Designing a minibinder against a bacterial AbiEii/AbiGii toxin family protein

The starting design is a 64-residue minibinder that lays two strands and two helices against its target, a bacterial nucleotidyl transferase of the AbiEii/AbiGii toxin family.

Target sequence: MRSLLMGGQACILYGGAEFSRDTDIVTVADDENLRRLRAAVDELQAENIAVPPFERRFLEAGHAVHFRCRVPDAQGVRLDVMTKVRGLPDFQTLWNRRTTVRTAEETIEVLSLPDLVSAKKTQRDKDWPMTTRLVEAHYARHVECSDDTTVDFWLREARSPAILIDVASRAPARCRQAMAERPLLAHAIAGDESSLVAALRAEEDTEREADRRYWAPLKRELEALRRERRRDQSAPVDPADGFRVSEDRMDGDTP

Starting binder sequence: RERDRFSIRVTISDNDDDDEEDVTISGRRTFRSFLLFLVFAVYLKQGNSSFLPLYRSLYDIYSQ

Here is the predicted structure of the unmutated complex.
Amino acid sequence: MRSLLMGGQACILYGGAEFSRDTDIVTVADDENLRRLRAAVDELQAENIAVPPFERRFLEAGHAVHFRCRVPDAQGVRLDVMTKVRGLPDFQTLWNRRTTVRTAEETIEVLSLPDLVSAKKTQRDKDWPMTTRLVEAHYARHVECSDDTTVDFWLREARSPAILIDVASRAPARCRQAMAERPLLAHAIAGDESSLVAALRAEEDTEREADRRYWAPLKRELEALRRERRRDQSAPVDPADGFRVSEDRMDGDTP
Amino acid sequence: RERDRFSIRVTISDNDDDDEEDVTISGRRTFRSFLLFLVFAVYLKQGNSSFLPLYRSLYDIYSQ
């Protein structure tokens, strides 16, 4: 049974962040895994937050399922579970290229850095600086001793004009090859920082729109579920009833 | 409290080099969230461990 750490906690492990309140995982929606996950959720006294319910069919459709822990030791901690990530291949492919992180006590299986960067290209403003920091941290660790795979990763994913210009000057042939897939690299070869800034923004805007299109049908399904829940509750509205106030946005919009 | 910092020594195995690093986690809530993932990784892998005792043990180890 397999799961991969992703989201803000994975960013911490790669040096892209120091703070994240949520535990985000990608996993497989098989019967045994879901039983084990349900047992853990029960032990945590965790509540399924709003919609969708914790059911295989919603995970298989591409929804995230959200929990908040109520047991005193973990009170208020969020757990977010997905089985599909926009723009990424199936779980077996993600698993085969995963990063293994060892602590003194345990081994952690983590989404690879390139896959984590892809997963963070969302419609949310806060995710874009994190993609930049992830690649900056990797560049800082490896710039003095890098192989071709590392150079290709920076050419594909770096979002810092100075890094792109530096990598283009260090590896001009690889940069020219990468232009077929990332046209903005022409500006890096030219040392044109202002054109790089504009082109990087255009890439971000394209990804934000793709993310909105991806989530639109899933959001409509969630709204239909909310209407069903109101209908099933069918009680006359008592004006004195409080309404559920959840000011937390669901982080499951984009992992 | 929320300004608390926690340091966890890790080894990251990529590209055939084992790099030891100290990972800094800011805030008690982030630290608890990270520990939940460690316990989930074990629990989902093995399926026969009691979740809360393992969580409490790891909290004590890493919180100093």

The binder's first strand pairs with the backbone of target T100 and R102, and its second with that of target E18. Its first helix covers a largely hydrophobic surface including target L5, L37, L79 and I108, while its second meets acidic target E43, D73 and E105. None of these binders has been made or assayed, so structures and outcomes alike are computed. Residues belong to the binder unless marked as the target's.

1. Q: We begin with E21Q, F37L and L44H. On the second strand, E21 forms a salt bridge with target R141. On the first helix, F37 rests against target L5, T23, I25 and I108, and L44 against target M1, R36 and L37. Does this variant lose affinity for the target? A: Yes, predicted affinity is lost, and the starting design remains the running best. The variant has no reliable placement, so its contacts cannot tell us which substitution is responsible.

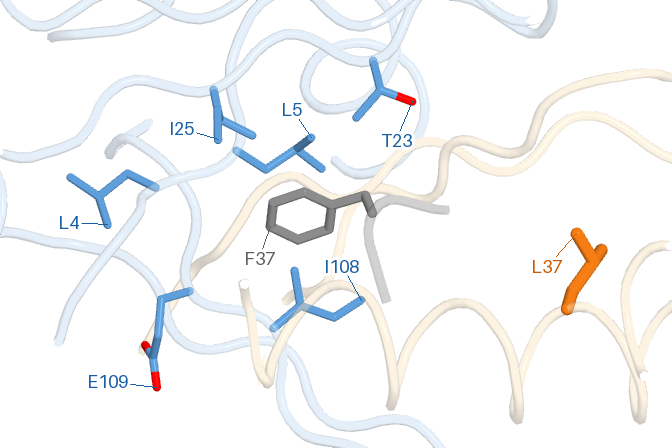
F37L is overlaid on the earlier pose near target L5, T23, I25 and I108, with the old side chain gray, the new one orange and target residues blue. Dashes in these pictures mark polar contacts in a single prediction; the text counts only contacts that most of the models share.

2. Q: Take I8M, N15L and L38F. Neither I8 in the first strand nor N15 in a loop holds a steady contact, while L38 in the first helix touches target I108. How would you characterise the effect on binding? A: Unfavourable: modelled binding suffers, and we keep none of them. Phenylalanine might crowd target I108, but with the binder's position uncertain, that is a guess.

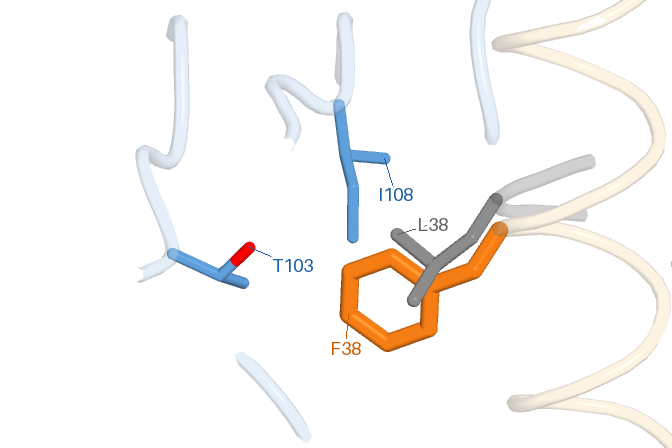
L38F is shown beside target T103 and I108.

3. Q: Now consider R32K, L44K and F51I. In the first helix, R32 grazes the target loop from P72 to Q75, and L44 meets target M1, R36 and L37. In the second, F51 lies against target A40, E43 and L44. Do these make a weaker binder? A: Yes, it is predicted to be weaker and is set aside. No trustworthy pose emerges, though a charge replacing a leucine beside target R36 could plausibly contribute.

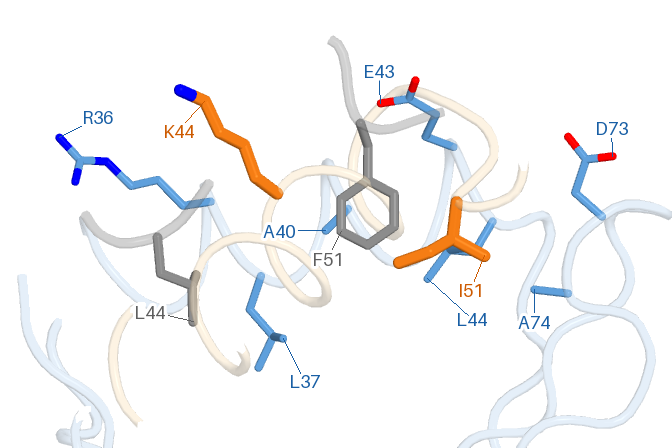
L44K and F51I are overlaid on the earlier pose near target R36, L37, A40, E43 and L44.

4. Q: This step pairs S26R with F51P. S26 in the second strand shares a backbone hydrogen bond with target E18, and F51 covers target A40, E43 and L44. Does the variant retain less affinity than the running best? A: Yes, it is expected to retain less, so the starting design stays. Without a dependable pose, the contacts offer no explanation.

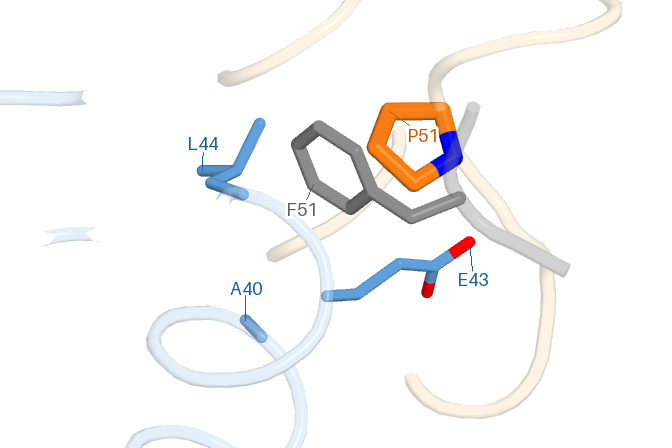
F51P is shown with target A40, E43 and L44.

5. Q: Suppose F51P comes with V42I and P53E. Besides covering its helical patch, F51 bonds through its backbone to target E43, which nearby P53 only brushes. V42 in the first helix touches target E106. Does this variant lose affinity? A: No, it gains predicted affinity and becomes the running best. I42 still touches target E106, P51 sits against target A40 and E43 without the hydrogen bond, and E53 has no steady partner. Proline often suits the start of a helix, as does glutamate in its first turn, so the second helix may be better supported. Since F51P also appeared in step 4, any benefit seems to depend on its company.

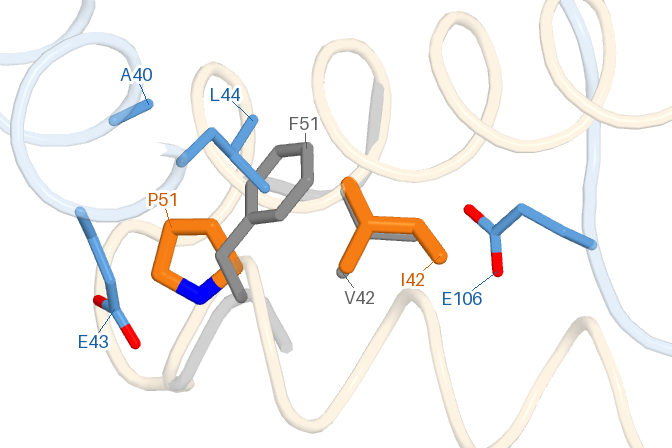
F51P and V42I are shown with target A40, E43, L44 and E106.

6. Q: Next come S33A and F37A in the first helix. S33 hydrogen-bonds to target R21 and T23, while F37 contacts target L5, T23, I25 and I108. What is the effect on binding? A: Strongly favourable: computed binding improves by a large margin, and both are carried forward. A33 nestles against target Q9, R21 and D22 and keeps its backbone bond to target T23. A37 touches only target L5, and L36 now reaches target T23. Smaller side chains may let the helix seat more comfortably, though we cannot divide the credit.

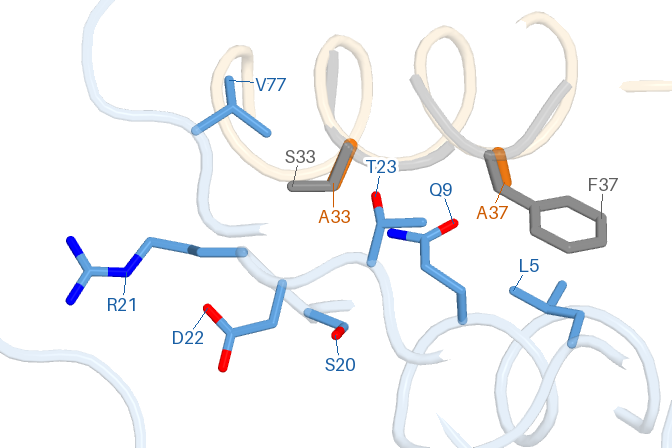
S33A and F37A are shown among target L5, Q9, R21, D22 and T23.

7. Q: Consider S26R, R29E and I61R. S26 bonds to target E18, R29 in the first helix sits by the like-charged target R21, and I61 in the second touches target E105. Do these make a weaker binder? A: No, a stronger one is predicted, and it becomes the running best. Each new residue forms salt bridges: R26 with target E18, E29 with target R21, and R61 with target E105 and E106. R5 gives up its own bridge to target E18, but better charge matching overall is the likely explanation.

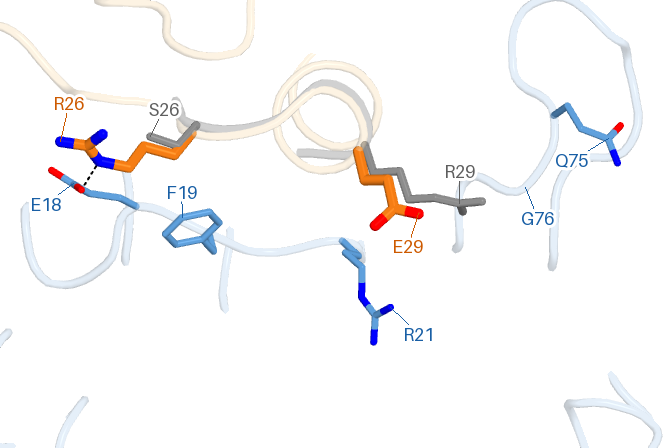
S26R and R29E are shown with target E18, F19 and R21.

8. Q: Try V23A with S50T. V23 in the second strand leans on target I12 and L13, and loop residue S50 hydrogen-bonds to target E43. Does the variant retain less affinity than the running best? A: Yes, it retains less in the prediction and is dropped. T50 keeps the hydrogen bond, but A23 only skims target F19. The binder shifts, separating V10 from target V101 and T11 from target R102. Valine may be a hydrophobic anchor that positions both strands.

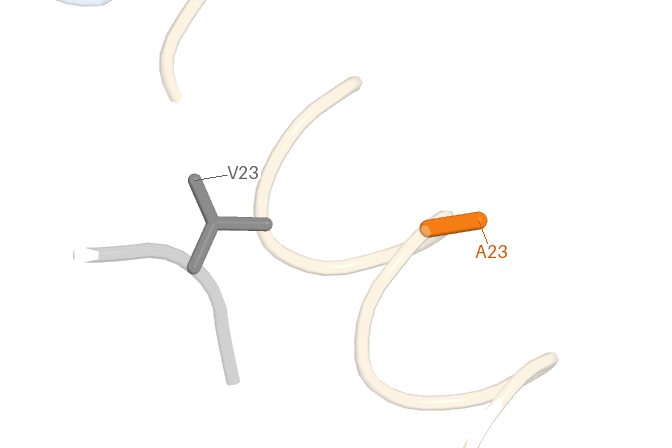
V23A is shown with the old binder laid onto the new pose and no target residue close enough to draw.

9. Q: Now combine V23A and S50T with T30G. T30 in the first helix touches target F19 and S20 and hydrogen-bonds to target Q9 and S20. Does this variant lose affinity against the running best? A: Yes, the predicted loss is large, and nothing is kept. G30 scarcely reaches those partners, A23 has no steady contact, and the pose again shifts. Only T30G distinguishes this from step 8, so it accounts for the extra loss in this setting, probably by removing contacts and loosening the helix.

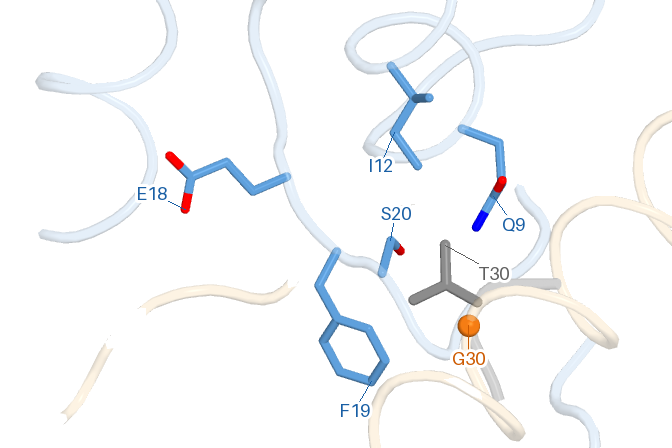
T30G is shown with target Q9, F19 and S20.

10. Q: Take T11I, R26S and P51F. T11 in the first strand pairs with the backbone of target R102, R26 bridges to target E18, and P51 rests on target A40 and L44. How would you characterise the effect? A: Very unfavourable: modelled binding suffers greatly, and the running best stands. I11 preserves the pairing and F51 adds contact with target E43, but S26 loses both the salt bridge and the backbone bond to target E18. That loosened strand is a plausible cause, though it is not isolated.

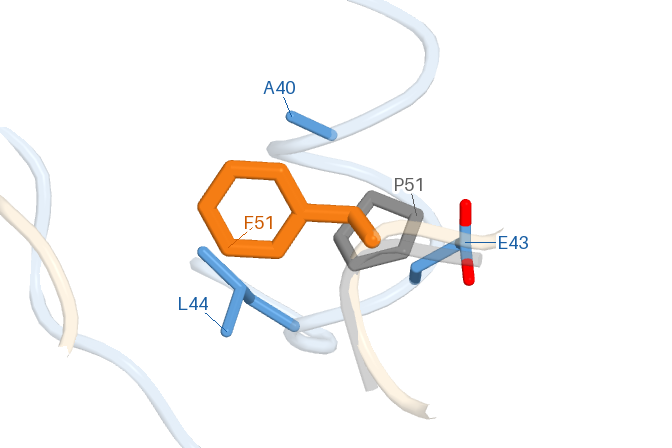
P51F is shown beside target A40, E43 and L44.

11. Q: What about V10Y, Y55R and Y62W? V10 in the first strand touches target V101. In the second helix, Y55 lies on target D73 and A74, and Y62 hydrogen-bonds to target T103. Do these make a weaker binder? A: Yes, far weaker by prediction, so all are discarded. Larger rings at 10 and 62 might not fit, but there is no credible pose in which to check.

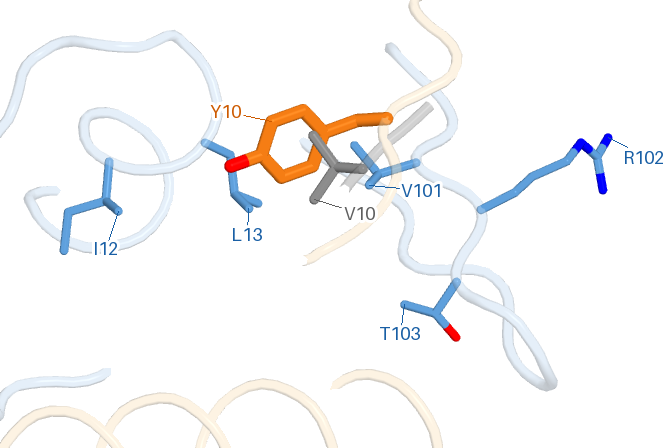
V10Y is shown among target I12, L13, V101, R102 and T103.

12. Q: Both D19E and E21K fall in the second strand, where D19 hydrogen-bonds to target H142 and E21 lies against target R141. Does this variant retain less affinity than the running best? A: No, it is predicted to hold more, and it takes over as the running best. E19 forms a salt bridge with target R141, while K21 hydrogen-bonds to the backbone of target L13 and Y14. The lysine is near the positive target R141, but the longer acid at 19 may offset that repulsion.

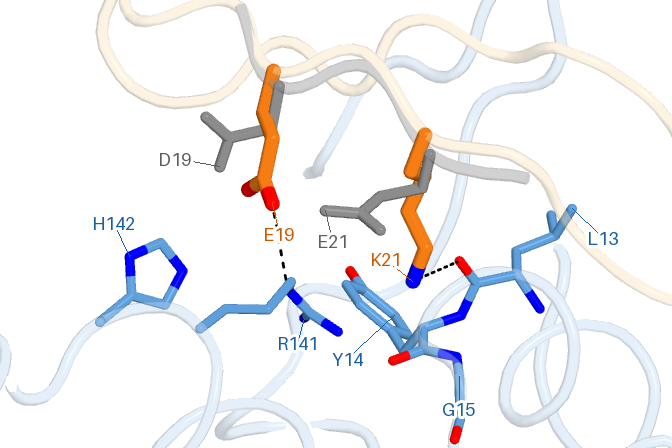
E21K and D19E are shown with target L13, Y14, R141 and H142.

13. Q: Consider K21V, E29R and P51F. K21 bonds to target L13 and Y14, E29 touches target R21, and P51 meets target A40 and L44. Does the variant lose affinity? A: Yes, much predicted affinity is lost, and we keep the running best. V21 has no lasting contact, R29 puts like charge beside target R21, and R26 loses its backbone bond to target E18. F51 keeps the packing and adds a backbone bond to target E43. Lost hydrogen bonds and repulsion probably both contribute.

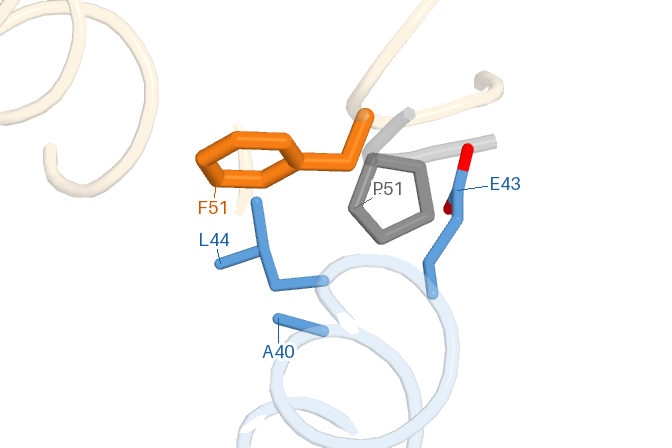
P51F is shown against target A40, E43 and L44.

14. Q: Now pair S13D with K21V. S13 in the first strand pairs with target T100 and hydrogen-bonds to target R102, while K21 holds the backbone of target L13 and Y14. What is the effect on binding? A: Unfavourable: computed binding suffers, and neither is kept. D13 maintains the strand pairing but loses the bond to target R102, and V21 merely brushes target R141. Either loss of polar contact could explain the result.

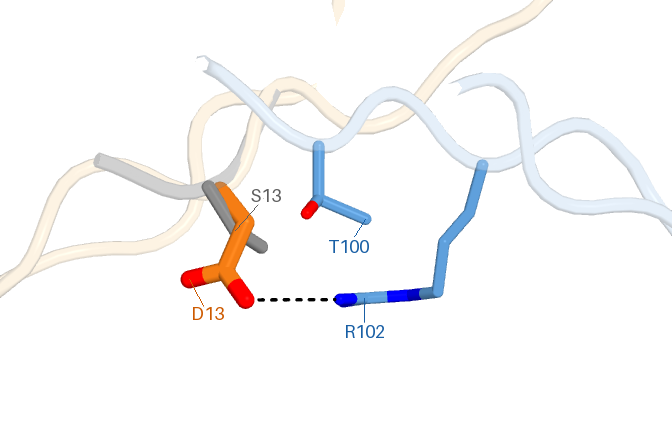
S13D is shown with target T100 and R102.

15. Q: Take I12L, S50T and S57E. I12 in the first strand lightly touches target L13 and T99 to V101, S50 bonds to target E43, and S57 in the second helix has no steady partner. Do these make a weaker binder? A: No, predicted binding is about unchanged, and the running best stays. L12 settles against target Y14, T99 and V101, T50 keeps its bond, and E57 remains unengaged, so the extra packing brings no evident net gain. The tolerance of S50T here suggests that V23A was the costly substitution in step 8.

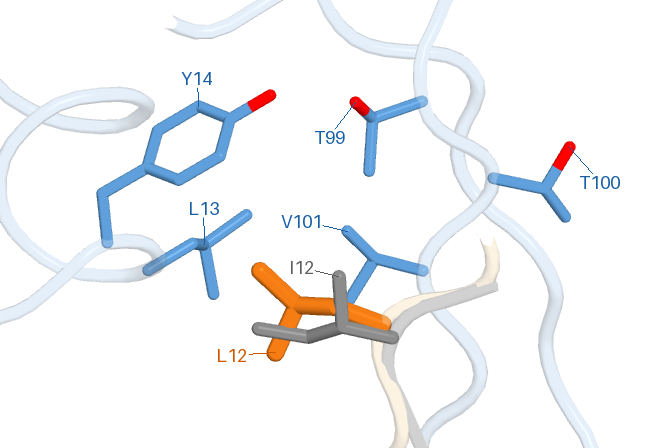
I12L is shown among target L13, Y14, T99, T100 and V101.

The best design overall comes from step 12 and is predicted to bind far better than the start, with a confidently modelled interface. It carries D19E, E21K, S26R, R29E, S33A, F37A, V42I, F51P, P53E and I61R.

Final binder sequence: RERDRFSIRVTISDNDDDEEKDVTIRGRETFRAFLLALVFAIYLKQGNSSPLELYRSLYDRYSQ

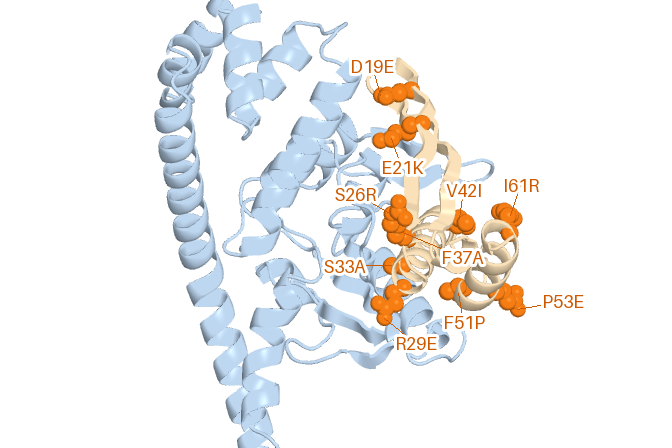
The whole final complex is shown with the target pale blue, the binder pale orange and the side chains that differ from the start as orange spheres.

So what does this target want from a binder? Along the strands, the predictions favour backbone pairing from positions 11, 13 and 26 to target R102, T100 and E18, supported by valine at 23 against target I12 and L13. In the first helix they favour threonine at 30 and small side chains at 33 and 37, while L36, L38, F40 and L44 supply hydrophobic contact. Proline at 51 suits the start of the second helix in the final context.

Around that core, the predictions favour complementary charges: glutamates at 19 and 29 facing target R141 and R21, and arginines at 26 and 61 facing target E18 and the target E105 and E106 pair. Lysine at 21 adds hydrogen bonds to the target backbone. They disfavour glycine at 30 and, less certainly, alanine at 23, valine at 21 and arginine at 29. Most of these preferences come from grouped substitutions and may depend on context: S26R and F51P together lower predicted binding in the starting design, yet both belong to the best one.